Minibinder mutations against a bis(5'-nucleosyl)-tetraphosphatase

The target is bis(5'-nucleosyl)-tetraphosphatase (symmetrical) from Alicyclobacillaceae.

Target sequence: MILEDIIDAVKDELSVQRFAHTRGVAETAEALAVRFGADPEKAKTAGWIHDIAREWSVDRAQDFARKIDVPQGFSQVPTLLHGPIAAYMLQHRFGLKDEDTANAVKYHTTGRAGMSLLEKVVCLADAIEPGRDFPDVPKIRDLATRDINRALAESFDSVIRFLLEEHRIILPLTVTTRNDLWRQVENGYDD

Starting binder: MDSEEEKKRKEKIKEILRDIRDLLIPEEIEEVEKEGGGSEEAKERIAMYREMMAMISEIIRLLSR

A model of the two together, with the target as the first chain:
Amino acid sequence: MILEDIIDAVKDELSVQRFAHTRGVAETAEALAVRFGADPEKAKTAGWIHDIAREWSVDRAQDFARKIDVPQGFSQVPTLLHGPIAAYMLQHRFGLKDEDTANAVKYHTTGRAGMSLLEKVVCLADAIEPGRDFPDVPKIRDLATRDINRALAESFDSVIRFLLEEHRIILPLTVTTRNDLWRQVENGYDD
Amino acid sequence: MDSEEEKKRKEKIKEILRDIRDLLIPEEIEEVEKEGGGSEEAKERIAMYREMMAMISEIIRLLSR
């Protein structure tokens, strides 16, 4: 089965610690999909593959990325490349052509404006899987029981706060995603 | 225990095999899909390519033991 092939490939590529995180994301994404009405099998699949290239060397990731189509600007930030690479593998190596699943994988680190429900589920699962222990995670997990947009909005604020504190580069797309999510939270009150 | 030279050779072989499995074969599958339009012949050719990808994965596993 295709999912078994993906899991085997992920096991070939990842350390024990990253593999455990990946399993946690897949299981959390499946549960969130059931809760919020996204496709659980697509969420599980996206979760399993999302980090397959995460531990590739910079040179390997950059070499692969030059041969595929990556989002504008991503090739200059090597830590972003694993998302687009995993999405390419999903569609081309494993033959799962579904664009929603591929986008959930491609943008799982930064999000994007106008994320689908599946994209939101995968992004949130990466932030709250059981192995996560950053200070804000209890609050975000509580919100994730009932309000996916607010949970994600808080998650992106947490990530940006951490990046500011650590004096790390904040990618423009991450800020775009954060702003779009809070806009959606505000518009939800207008309904 | 592998010598440093043998370890470098194995890693280079795995790199070549990954390029074939992850880039070249998928490009050929896409060409078959474009030309074949879902025909039974096209499906059979794609299945052969996927079997080749599985064989490459097995070779990489053997080199990594």

All structures here are predicted, and every statement about binding is computed from them rather than measured.

The first candidate, Ser57→Gln, is predicted to bind about as well as the starting design, which stays the parent. In the binder's second helix, Ser57 only grazes target Arg93. The longer glutamine hydrogen-bonds to target Asp12 instead, with no evident net benefit.

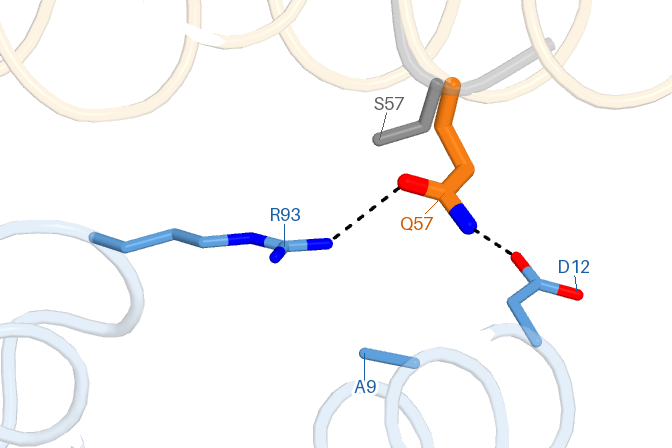
Ser57→Gln near target Ala9, Asp12 and Arg93, with the old side chain gray, the new one orange and target residues blue. The close-ups each come from a single predicted structure, whose polar contacts are dashed; the text follows the consensus of the predictions, so the two can differ.

With Leu23→Glu, predicted affinity decreases sharply. Leu23, in the binder's first helix, rests against target Phe64, Lys67 and Tyr88, whereas the glutamate version cannot be placed reliably. Burying a charge against this largely nonpolar patch is probably costly, even with a lysine nearby.

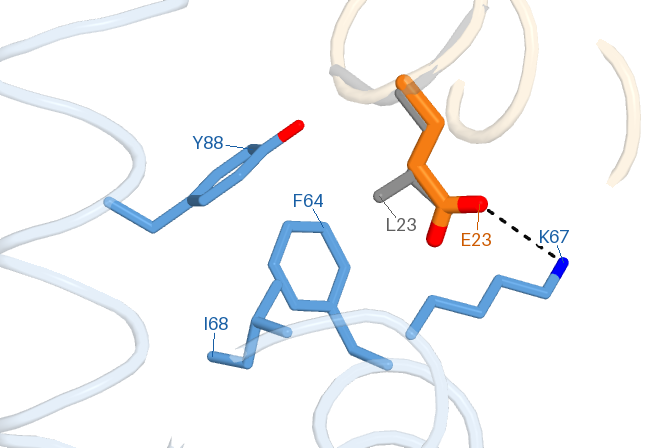
Leu23→Glu beside target Phe64, Lys67, Ile68 and Tyr88.

Ser57→Ala comes out behind in the prediction. The serine's light contact with target Arg93 hardly explains why the binding pose becomes uncertain. Since glutamine is tolerated, the position may prefer a side chain that can hydrogen-bond.

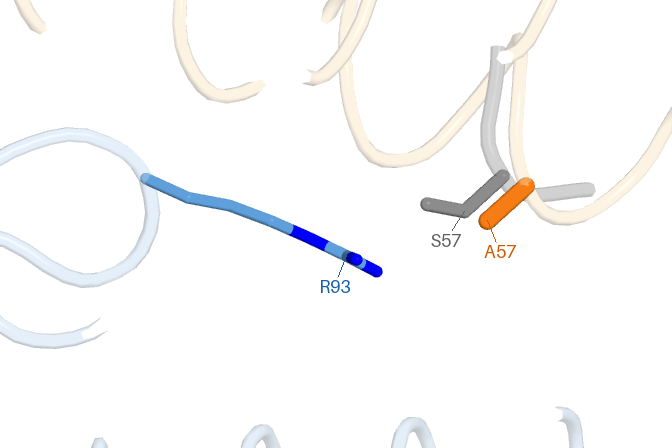
Ser57→Ala beside target Arg93.

Arg18→Tyr + Met53→Gln is predicted to bind worse. In the parent, Arg18 of the first helix lies against target Arg60 despite their matching charges, and Met53 of the second lies against target Arg93. The candidate has no dependable pose, and the effects of its mutations cannot be separated.

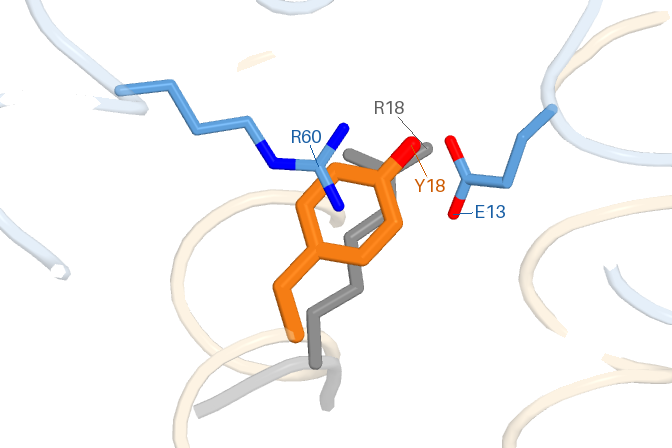
Arg18→Tyr with target Glu13 and Arg60.

Arg18→Trp increases predicted affinity by a large margin and becomes the parent. Tryptophan keeps the contact with target Arg60 while removing a positive charge beside it. Relief of that repulsion is a likely contributor, and a broad aromatic ring is a good partner for arginine. Tyrosine offers similar chemistry, but its candidate also changed binder Met53.

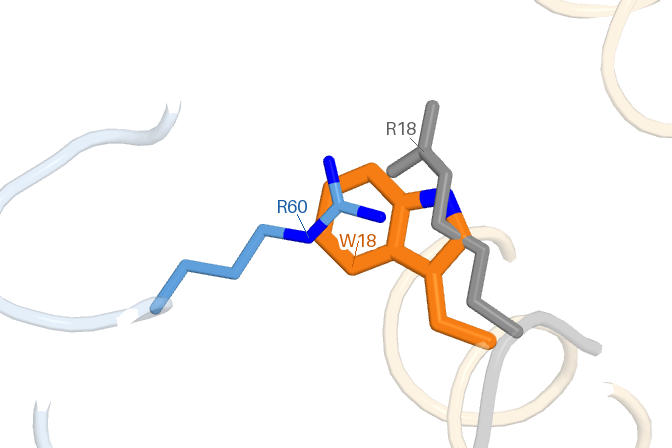
Arg18→Trp beside target Arg60.

Asp22→Ile + Glu30→Asn falls far behind in the prediction. Both sit in the binder's first helix, where Asp22 touches target Phe64 and forms a salt bridge with target Arg93, while Glu30 just brushes target His92. No convincing complex emerges for the candidate. Losing the salt bridge is a plausible cause, though neither mutation is tested alone.

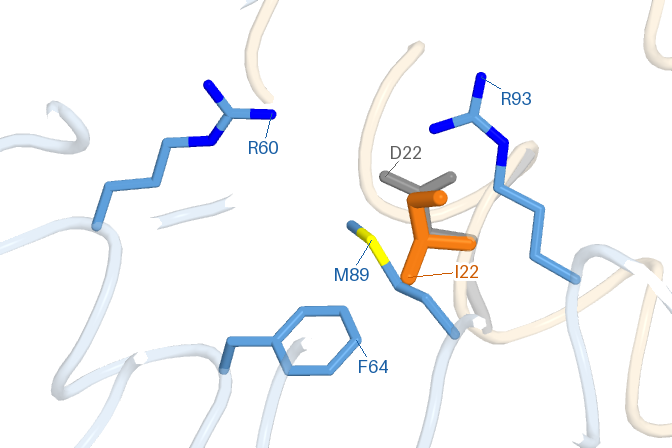
Asp22→Ile, overlaid on the parent's pose, with target Arg60, Phe64, Met89 and Arg93.

Asp19→Glu leaves predicted affinity essentially unchanged, and the parent is kept. Either acid forms a salt bridge from the first helix to target Lys67, whose flexible side chain can presumably accommodate the difference in length.

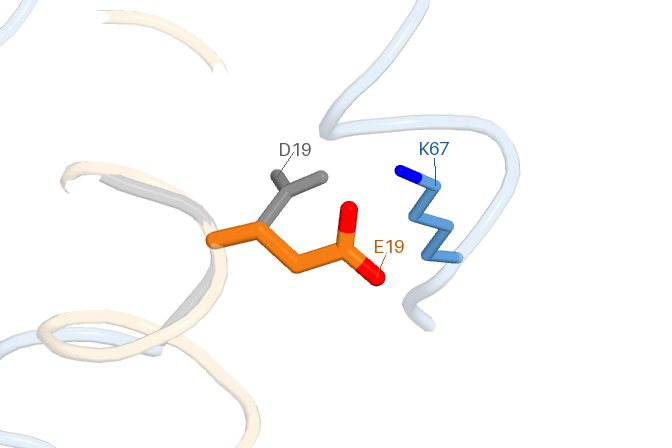
Asp19→Glu beside target Lys67.

Arg61→Tyr is predicted to bind much worse. Near the end of the second helix, Arg61 lies against target Asp12 and forms a salt bridge with it. Tyrosine makes no lasting contact with the target, suggesting that the arginine's charge and reach matter here.

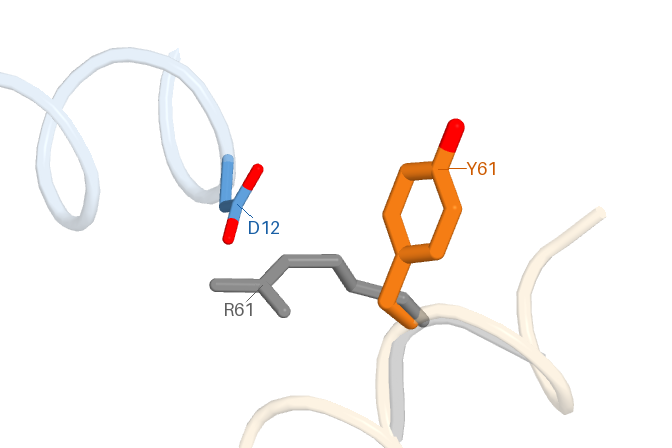
Arg61→Tyr near target Asp12.

Gly38→Glu comes out level in the prediction and is not carried forward. The position lies in the loop between the binder's helices, and neither residue makes sustained contact with the target.

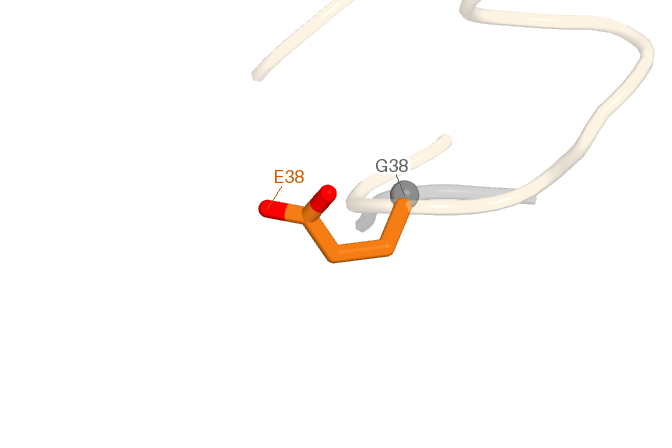
Gly38→Glu, with no target residue close enough to draw.

For Glu27→Lys + Arg61→Tyr, predicted affinity drops steeply. Position 27, in the first helix, has no persistent target contact with either charge. Tyr61 merely skims target Asp12, without the arginine's salt bridge. Arg61→Tyr alone already causes a large decrease, so little can be concluded about the lysine.

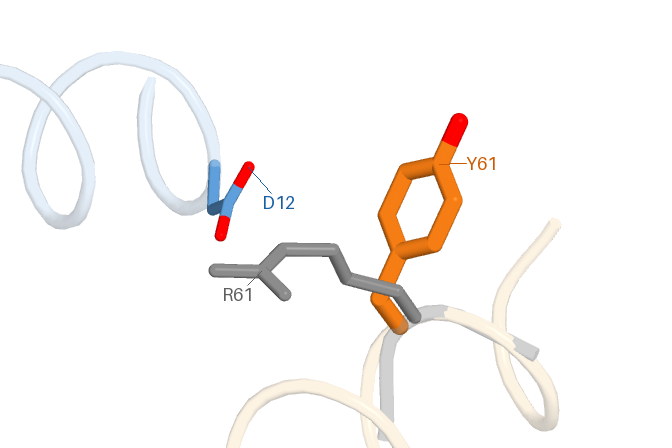
Arg61→Tyr and target Asp12 in the candidate that also carries Glu27→Lys.

Arg50→Ile is predicted to bind far worse. From the second helix, Arg50 hydrogen-bonds to the backbone of target Arg93. The short, nonpolar isoleucine side chain cannot supply that bond, which may be why the binder's placement becomes uncertain.

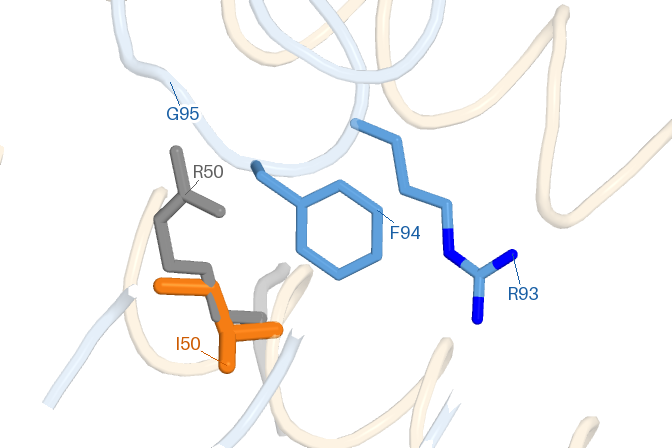
Arg50→Ile near target Arg93, Phe94 and Gly95.

Pro26→Glu + Glu33→Gln lowers predicted affinity greatly. Along the parent's first helix, Pro26 sits against target His92, and Glu33 forms a salt bridge with target Lys97. The candidate swaps a compact ring for a charge and neutralizes the lysine's partner. Either could account for the lack of a well-defined pose.

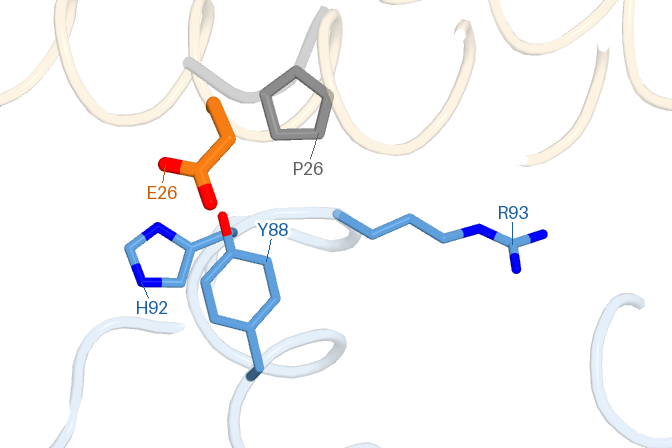
Pro26→Glu, overlaid on the parent's pose, with target Tyr88, His92 and Arg93.

Met53→Tyr finishes far behind the parent in the prediction. The flexible methionine lies along target Arg93, while the tyrosine version yields no trustworthy arrangement. A bulky, rigid ring may not fit here, even though aromatic rings often pair well with arginine.

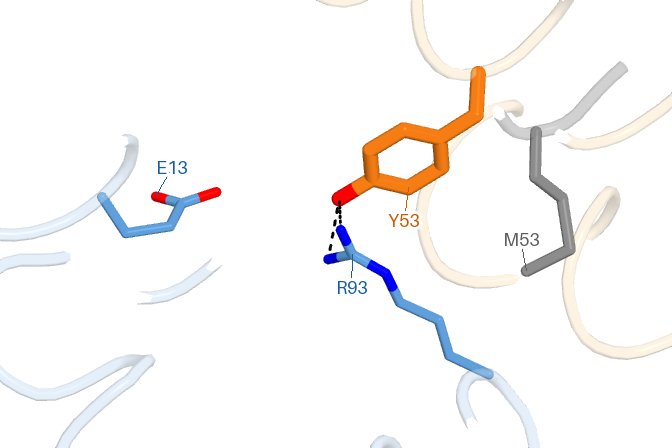
Met53→Tyr with target Glu13 and Arg93.

Met53→Asp + Glu58→Ala is predicted to bind better and becomes the parent. Asp53 turns the methionine's packing contact with target Arg93 into a salt bridge, while position 58, also in the second helix, has no regular target contact before or after. Elsewhere, binder Glu30 settles against target His92, and binder Glu33 loses its salt bridge to target Lys97. The new charge pair is the likeliest explanation, but no candidate isolates it.

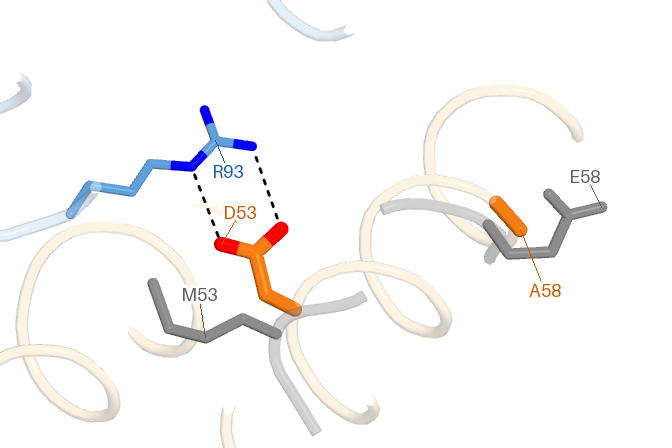
Met53→Asp + Glu58→Ala, with target Arg93.

Leu23→Phe comes out ahead in the prediction and is carried forward. Phenylalanine retains the leucine's contacts with target Phe64, Lys67 and Tyr88 and also reaches target Ile68. The larger ring probably covers this nonpolar patch more fully, consistent with glutamate's poor showing here. Meanwhile, binder Asp19 is no longer close to the like-charged target Asp63, and binder Glu30 stops packing against target His92.

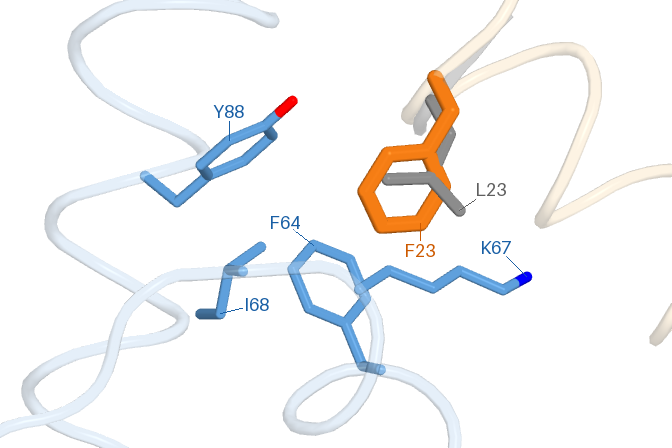
Leu23→Phe among target Phe64, Lys67, Ile68 and Tyr88.

With Pro26→Val, predicted affinity decreases heavily. Pro26 nestles against target His92 and Arg93 in the parent, and the valine version has no reliable pose. Valine is also small and nonpolar, so proline's ring shape or its effect on the helix may be what counts, though the contacts do not settle this.

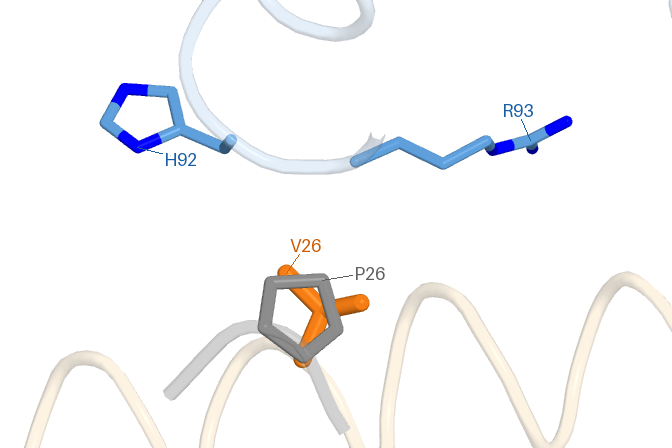
Pro26→Val beside target His92 and Arg93.

The best design carries Arg18→Trp + Leu23→Phe + Met53→Asp + Glu58→Ala. It has a confidently modelled interface and is predicted to bind far better than the starting design.

Final binder: MDSEEEKKRKEKIKEILWDIRDFLIPEEIEEVEKEGGGSEEAKERIAMYREMDAMISAIIRLLSR

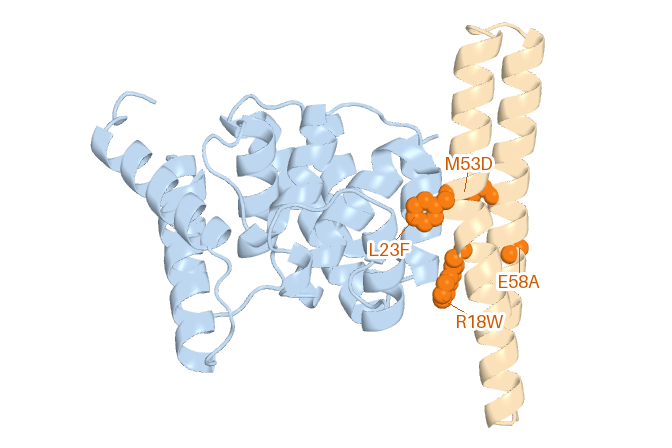
The final complex, with the target pale blue, the binder pale orange and side chains that differ from the start shown as orange spheres.

The predictions favor aromatic side chains at two places on the binder's first helix: tryptophan at 18 against target Arg60, and phenylalanine at 23 on the patch formed by target Phe64, Lys67, Ile68 and Tyr88. They also favor keeping binder Pro26 against target His92 and Arg93.

Around these, the modelled interface relies on complementary charges and hydrogen bonds. Target Arg93 takes salt bridges from binder Asp22 and Asp53 and a hydrogen bond from binder Ser57, although the evidence for both aspartates comes from paired mutations. Target Lys67 accepts either acid at binder position 19, and binder Glu30 reaches target His92 and Lys97 in the final model. Arginine is favored at binder position 61, opposite target Asp12, and at 50, where the earlier parents bond to the target backbone.

The predictions argue against a positive charge at binder position 18, an acid at 23, valine at 26, isoleucine at 50, tyrosine at 53 or 61, and alanine at 57. Glutamate at loop position 38, away from the target, makes little predicted difference.